# A nanobody interface on the putative HNH nuclease YajD

The surface of YajD covered by this nanobody consists of loops and neighbouring helices, with hydrophobic side chains lying beside charged ones. The target is a putative HNH nuclease from *Ligilactobacillus salitolerans*, and the sequence may represent one domain.

Target: MIPFDHRYCDVHAPLHKQYQVTSHKQKLVDYKQYNRTQRDDKANSFYRTKQWEQVRNYVVNRDMNMCQVCGNTVTNRKIVDHCIRLEYCRNPLDTANLNTLCYRCHGIKTRMEKRMVEQGKENILQHAKFSWWKKAINEKL

Starting nanobody: DVQLQASGGGSVQAGGSLRLSCVASQNVNSFNNVGWYRQVPGSQRERVALIVGNFLSYAGSVEGRFTISRDNAKNSIYLQMNNLKPEDSAVYYCRAYRGTIYWGQGTQVTVSS

This is the structural model for those sequences.
Amino acid sequence: MIPFDHRYCDVHAPLHKQYQVTSHKQKLVDYKQYNRTQRDDKANSFYRTKQWEQVRNYVVNRDMNMCQVCGNTVTNRKIVDHCIRLEYCRNPLDTANLNTLCYRCHGIKTRMEKRMVEQGKENILQHAKFSWWKKAINEKL
Amino acid sequence: DVQLQASGGGSVQAGGSLRLSCVASQNVNSFNNVGWYRQVPGSQRERVALIVGNFLSYAGSVEGRFTISRDNAKNSIYLQMNNLKPEDSAVYYCRAYRGTIYWGQGTQVTVSS
Repeated sequence: MIPFDHRYCDVHAPLHKQYQVTSHKQKLVDYKQYNRTQRDDKANSFYRTKQWEQVRNYVVNRDMNMCQVCGNTVTNRKIVDHCIRLEYCRNPLDTANLNTLCYRCHGIKTRMEKRMVEQGKENILQHAKFSWWKKAINEKL
Repeated sequence: DVQLQASGGGSVQAGGSLRLSCVASQNVNSFNNVGWYRQVPGSQRERVALIVGNFLSYAGSVEGRFTISRDNAKNSIYLQMNNLKPEDSAVYYCRAYRGTIYWGQGTQVTVSS
């Protein structure tokens, strides 16, 4: 099954935020306590909206609590991931661009996205379909 | 071709305020999203704030202090920055996305301790 129009909405702002925030506020670092406080402070305000919570809950239920990359039932932290990152989206709530991922598969995707930006390959992030991500992430499991 | 002209930077003392403006050469509504990024020398640009559809998105470090807005009649995007801190010092860039990323030339914000 291929999601429709998943290229409209993308980019987890937290990826870019996480990189940048480590530079300046982290001069104050009690790292374990500031990590919790900083992560709450660094949490993208979009992900705290009621509309996001509703859509997130819908997507998790649609996906039957299963990671859409590896197929395993997610018994712990369920992440609803933008296939196309938020910063490339027109509609950040387009469920065709949203998939439930387990922590491990989400982490792999995040690392690949970071590397692609560093290598000047942002064009892939703007257009990659979920089927491409699924194959690419599974190859790294 | 899309041009973005950012302005409003300057020097302020900690606790001060600045308002950044960005004028687009095309209708702001034609972009998938618009926003503000900032960069300290030697680092990658970091996202500060986005307008995506009807939603606002802020970096946690600026939430509650910064407000992004737009004025479609003036083809402008704004960043109101209140309670500025020395760590907010950076070059600020407006950004628009529509299949391609468009950047303004940047405006320097310097917050003295």

Structures are predicted, and each judgement of binding is computed from them rather than measured. Numbering is sequential along each chain. Every variant is made from and compared with the template, the best design so far, and all replacements are in the binder.

## CDR1 and CDR2 along the target loops

With Phe55 to Gly, Ser57 to Ala and Tyr58 to Asp, the variant appears in the model to bind far less strongly than the template. No reliable pose emerges. In the template, Phe55 rests against target Phe46, Gln51, Pro92 and Leu93, while Ser57 and the Tyr58 backbone hydrogen-bond to target Asn44 and Ser45, respectively. Removing the Phe55 ring is a plausible cause, though not an isolated one.

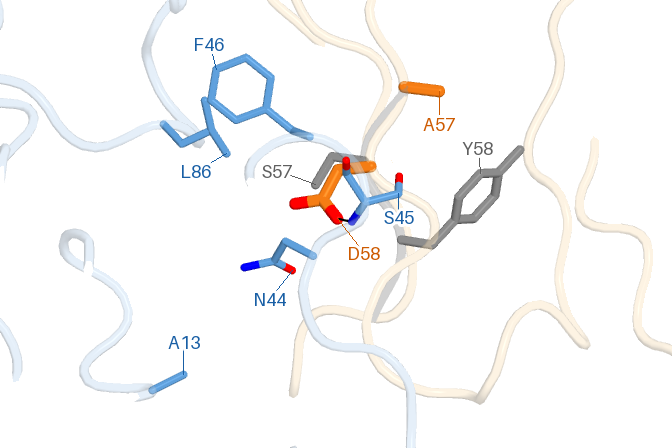
Tyr58 to Asp and Ser57 to Ala near target Asn44, Ser45 and Phe46, with old side chains gray, new ones orange and target residues blue. Only one of the repeated predictions is pictured each time, with dashes for its possible hydrogen bonds; the text goes by what most predictions agree on, which may be fewer bonds.

Ser30 to Gln, Asn33 to Lys and Leu50 to Glu are expected to lower affinity sharply. The complex cannot be modelled with confidence. Lysine probably cannot reproduce the hydrogen bonds from Asn33 to the backbone of target Glu87 and Cys89, and Glu50 would put a like charge where leucine touches target Glu87.

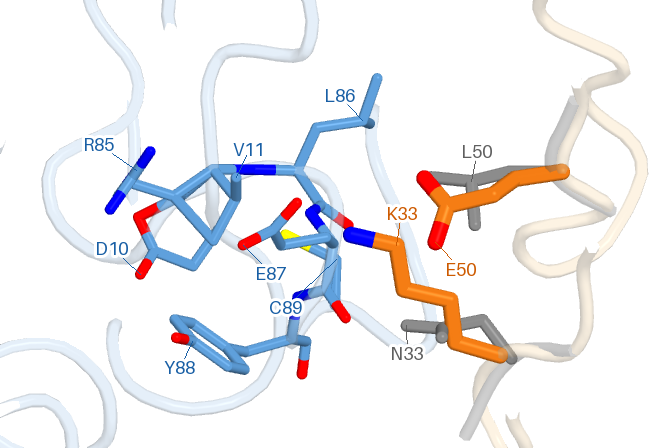
Asn33 to Lys and Leu50 to Glu, overlaid on the template pose near target Glu87 and Cys89.

For Asn32 to Tyr with Ser57 to Trp, the computed outcome is strongly negative for binding. The binder's placement is uncertain. Both replacements put large rings in place of small hydrogen-bonding groups, which engage target Tyr88 and Arg90 (Asn32) and target Asn44 (Ser57).

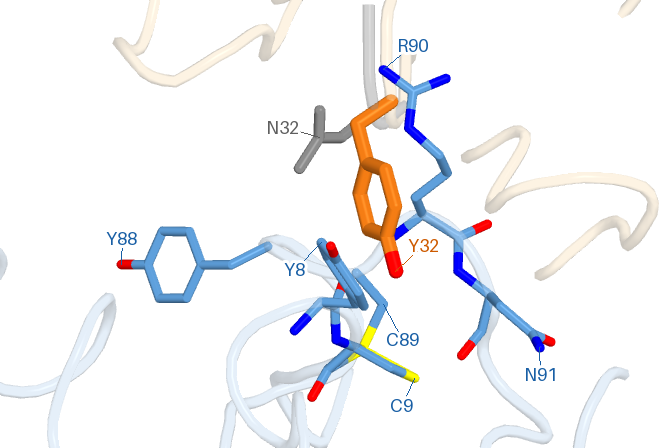
Asn32 to Tyr, overlaid on the template pose near target Tyr88 and Arg90.

The variant with Asn32 to Tyr, Gly53 to Ser and Thr100 to Ser seems, by prediction, to bind more strongly and becomes the template. Tyr32 packs against target Arg90 without the asparagine's hydrogen bonds, Ser53 gives up glycine's backbone bond to that residue, and position 100 makes no stable contact. The pose shifts, bringing binder Gln44 onto target Val117 and Leu50 onto target Leu86, and pairing the backbones of binder Leu56 and target Phe46. No single replacement can be credited, but the tolerance of Tyr32 casts suspicion on Trp57 in the preceding variant.

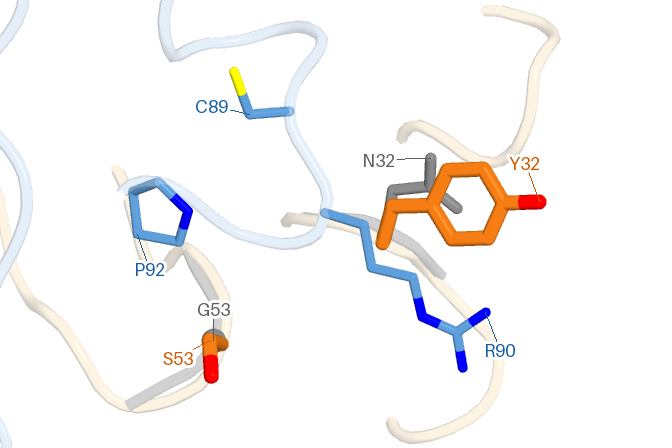
Asn32 to Tyr and Gly53 to Ser near target Cys89, Arg90 and Pro92, with the old binder overlaid on the new pose.

## CDR3 and the contacts around target Tyr88

Val52 to Ile with Tyr97 to Phe is expected to lower affinity. Ile52 keeps valine's contacts with target Leu86, Cys89 and Pro92. Phe97 still lies against target Tyr88 but, lacking a hydroxyl, no longer hydrogen-bonds to target Gln126. That loss may explain the result, although the pose also moves.

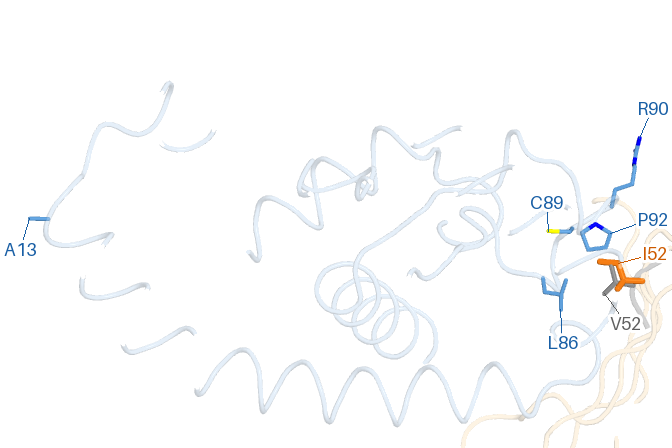
Val52 to Ile near target Leu86, Cys89 and Pro92.

Tyr97 to Asp alone gives a computed outcome that is strongly negative for binding. The contacts with target Tyr88 and Gln126 disappear, and the binder adopts a different pose in which Asp97 forms a salt bridge with target Lys134. The tyrosine apparently helps to fix the binder's orientation, and the new charge pair is a poor substitute.

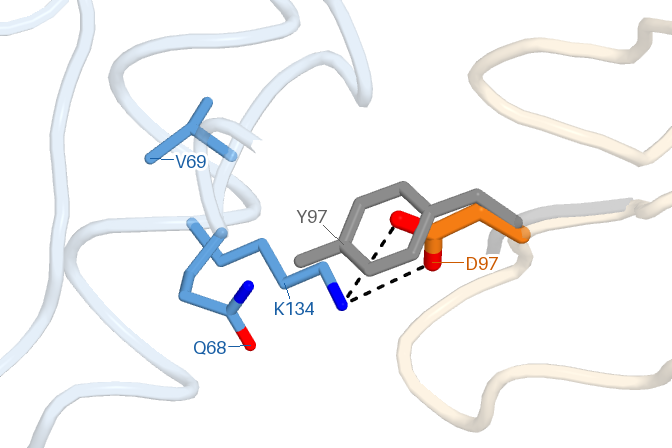
Tyr97 to Asp near target Gln68, Val69 and Lys134, with the old binder overlaid on the new pose.

## CDR2 and the patch around target Phe46

With Tyr32 to Trp, Phe55 to Met and Leu56 to Phe, predicted binding is far weaker than the template's. No dependable pose is found, so it is unclear whether the fault lies beside target Arg90, where position 32 sits, or beside target Phe46, which the other positions contact.

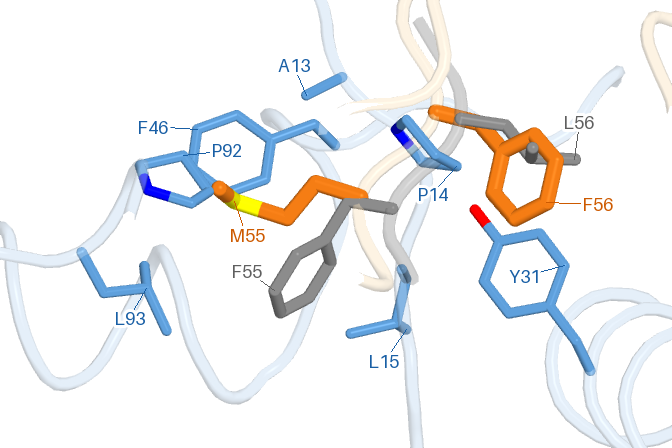
Phe55 to Met and Leu56 to Phe, overlaid on the template pose near target Phe46, Pro92 and Leu93.

Ile51 to Phe with Phe55 to Met is expected to reduce affinity. Met55 reaches the same target residues as phenylalanine (Phe46, Pro92 and Leu93), and position 51 stays off the interface. The pose shifts and even gains hydrogen bonds, so the contacts do not explain the decline. A flexible chain may fill this patch less well than a ring, or Phe51 may disturb the loop.

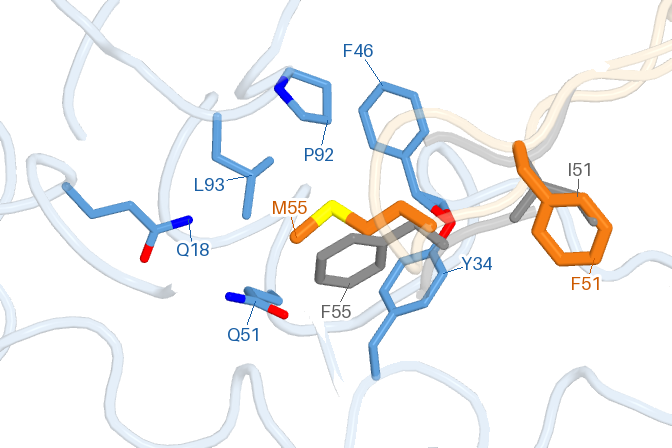
Phe55 to Met and Ile51 to Phe near target Phe46, Pro92 and Leu93, with the old binder overlaid on the new pose.

For Phe55 to Tyr, Leu56 to Ile and Tyr58 to His, the computed effect on binding is strongly negative. Tyr55 keeps target Phe46 and Leu93 but loses Pro92. Ile56 adds a backbone bond to target Asn44, and His58 makes no lasting contact. In the shifted pose, binder Asn33 loses its bond to the target Cys89 backbone, suggesting that changes in CDR2 can unsettle CDR1.

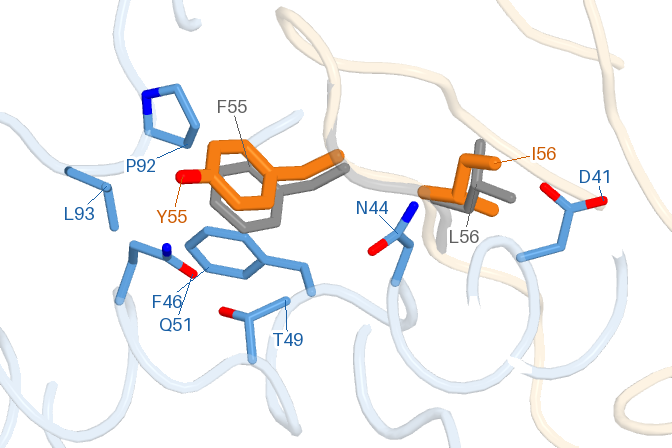
Phe55 to Tyr and Leu56 to Ile near target Asn44, Phe46 and Pro92, with the old binder overlaid on the new pose.

## The binder surface facing target Leu86 and Arg90

The Ser57 to Phe variant seems in the model to bind about as strongly as the template, which is retained. Serine only grazes target Pro14 and Leu86, whereas the ring packs against target Phe46, Tyr47, Leu86 and Pro92. However, binder Val52 loses its contact with target Leu86 as the pose adjusts, which may offset the gain.

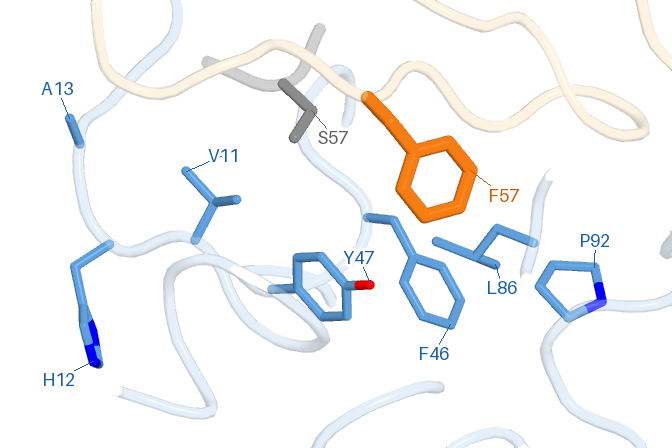
Ser57 to Phe near target Phe46, Tyr47, Leu86 and Pro92.

Asn33 to Leu, Ser53 to Gly and Ser57 to Thr are expected to lower affinity greatly. The model settles on no trustworthy pose. Leucine resembles asparagine in size but cannot hydrogen-bond through its side chain to the backbone of target Glu87 and Cys89, which makes it the likeliest cause.

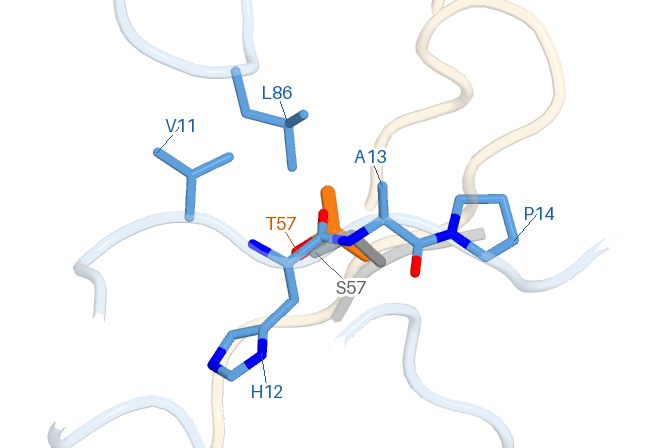
Ser57 to Thr, overlaid on the template pose near target Pro14 and Leu86.

For Ser53 to Met with Ser57 to Tyr, the computed outcome is strongly negative for binding. The pose is again unresolved. Since phenylalanine is tolerated at 57, the problem may be the added hydroxyl, or methionine crowding target Arg90 and Pro92, which Ser53 only brushes.

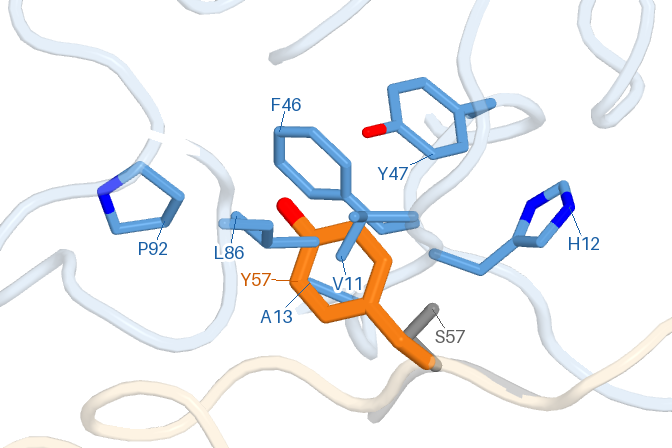
Ser57 to Tyr, overlaid on the template pose near target Phe46, Tyr47 and Leu86.

The variant with Val28 to Ile and Ser57 to His is predicted to bind more strongly and becomes the template. His57 packs against target Tyr47 and Leu86, and a shift in pose brings binder Leu56 onto target Lys42. A compact, polar ring may fit here without displacing Val52. Ile28 makes no stable contact, but an indirect contribution cannot be excluded.

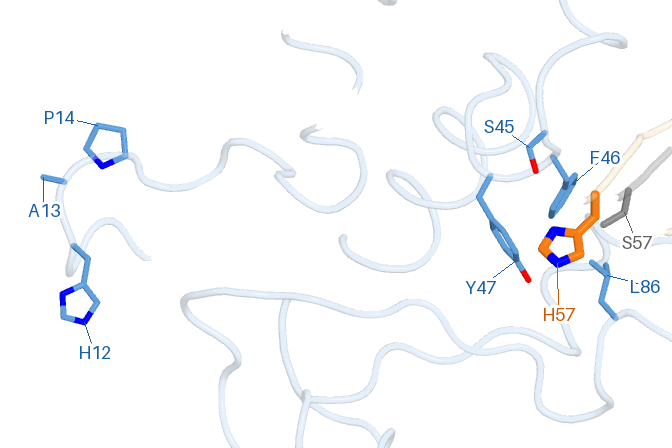
Ser57 to His near target Phe46, Tyr47 and Leu86.

## The CDR1 rim and the CDR2 turn

Asn29 to Ser, Ser53 to Gly and His57 to Ser are expected to lower affinity. Position 29 remains off the target, and Gly53 only skims target Arg90. Ser57 hydrogen-bonds to target Asn44 but gives up the packing against target Tyr47 and Leu86. Binder Leu56 also loses target Lys42 and its backbone bond to target Phe46, and new bonds elsewhere apparently do not compensate.

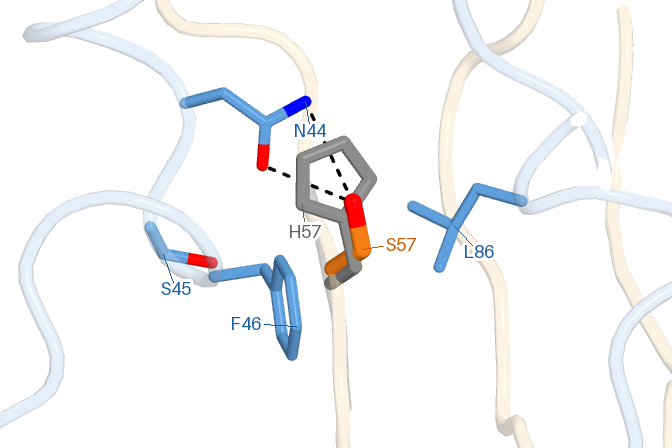
His57 to Ser near target Asn44, Phe46 and Leu86, with the old binder overlaid on the new pose.

For Ser53 to Asn, Phe55 to Tyr and His57 to Ser, the computed outcome is negative for binding. Asn53 makes only glancing contacts, Tyr55 loses target Gln51, and Ser57 hardly reaches target Tyr47 and Leu86. Both variants that restore Ser57 fare worse, which supports a role for histidine, although each carries other replacements.

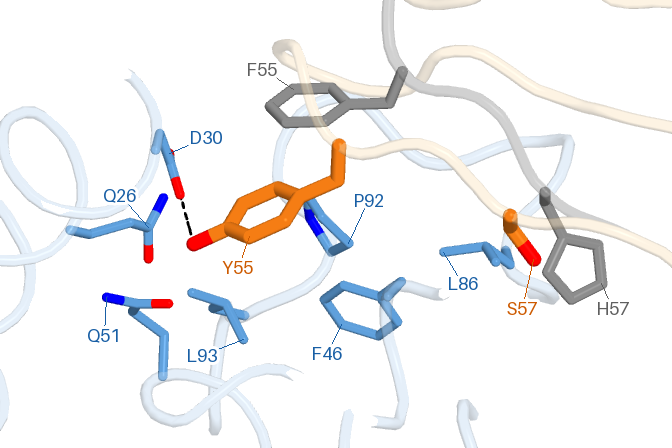
Phe55 to Tyr and His57 to Ser near target Phe46, Gln51 and Leu86.

With Leu50 to Arg, Asn54 to Pro and Leu56 to Phe, the variant appears in the model to bind far less strongly. No credible pose is obtained. Arginine puts a charge where Leu50 packs against target Leu86 and Glu87, while proline may distort the turn that presents the Leu56 backbone to target Phe46.

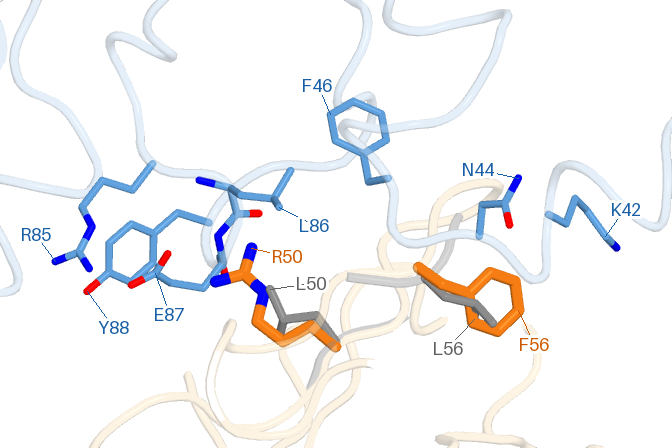
Leu56 to Phe and Leu50 to Arg, overlaid on the template pose near target Lys42, Phe46, Leu86 and Glu87.

Asn29 to Asp is expected to raise affinity, and it is carried forward. Neither side chain makes a stable target contact, so the effect is presumably indirect, through loop shape or charge. Binder Tyr32 trades a hydrogen bond to target Arg90 for packing against target Cys89. Binder Asn33 and Ser53 gain bonds to the backbone of target Leu86 and Arg90, respectively.

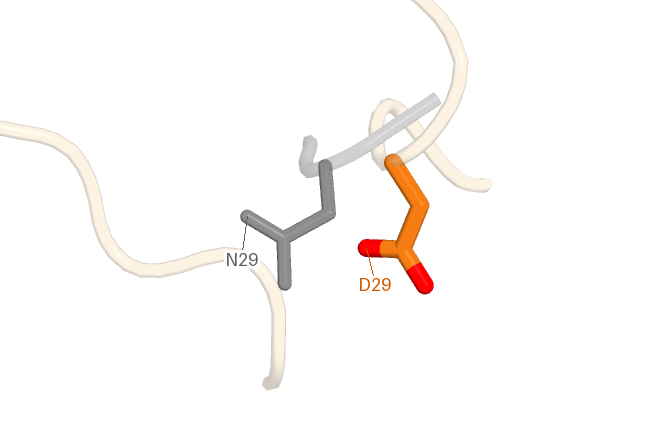
Asn29 to Asp, with no target residue close enough to be drawn.

## The assembled interface

This last variant is the best overall, with a confidently modelled interface and predicted binding far stronger than the starting nanobody's. It carries Val28 to Ile, Asn29 to Asp, Asn32 to Tyr, Gly53 to Ser, Ser57 to His and Thr100 to Ser.

Final nanobody: DVQLQASGGGSVQAGGSLRLSCVASQNIDSFYNVGWYRQVPGSQRERVALIVSNFLHYAGSVEGRFTISRDNAKNSIYLQMNNLKPEDSAVYYCRAYRGSIYWGQGTQVTVSS

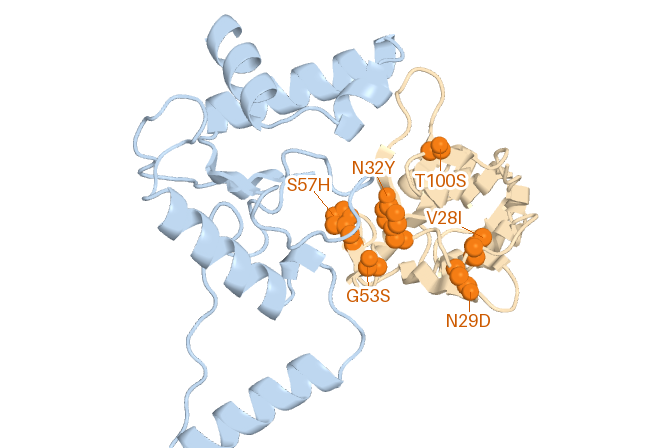
The final complex, with the target pale blue, the binder pale orange and side chains that differ from the start as orange spheres.

The predictions favor a binder that hydrogen-bonds to the backbone of the target loop from Leu86 to Arg90 and packs on either side of it. Binder Asn33 and Ser53 supply small polar groups for that backbone, with Tyr32 against target Cys89 and Arg90, and aliphatic Leu50 and Val52 over target Leu86. On one side, binder Phe55 covers target Phe46, Pro92 and Leu93, Leu56 pairs with the Phe46 backbone, and His57 meets target Tyr47. On the other, binder Tyr97 offers a ring to target Tyr88 and a hydroxyl to target Gln126. Binder Arg47 and Glu63 form salt bridges with target Glu87 and Arg48, respectively, though neither is varied. Aspartate is preferred at binder position 29.

The clearest replacement to avoid is Tyr97 to Asp. On evidence from combined replacements only, the predictions also disfavor replacing binder Asn33, Phe55 or Leu56, placing a charge at 50, and using methionine at 53 or tryptophan or tyrosine at 57.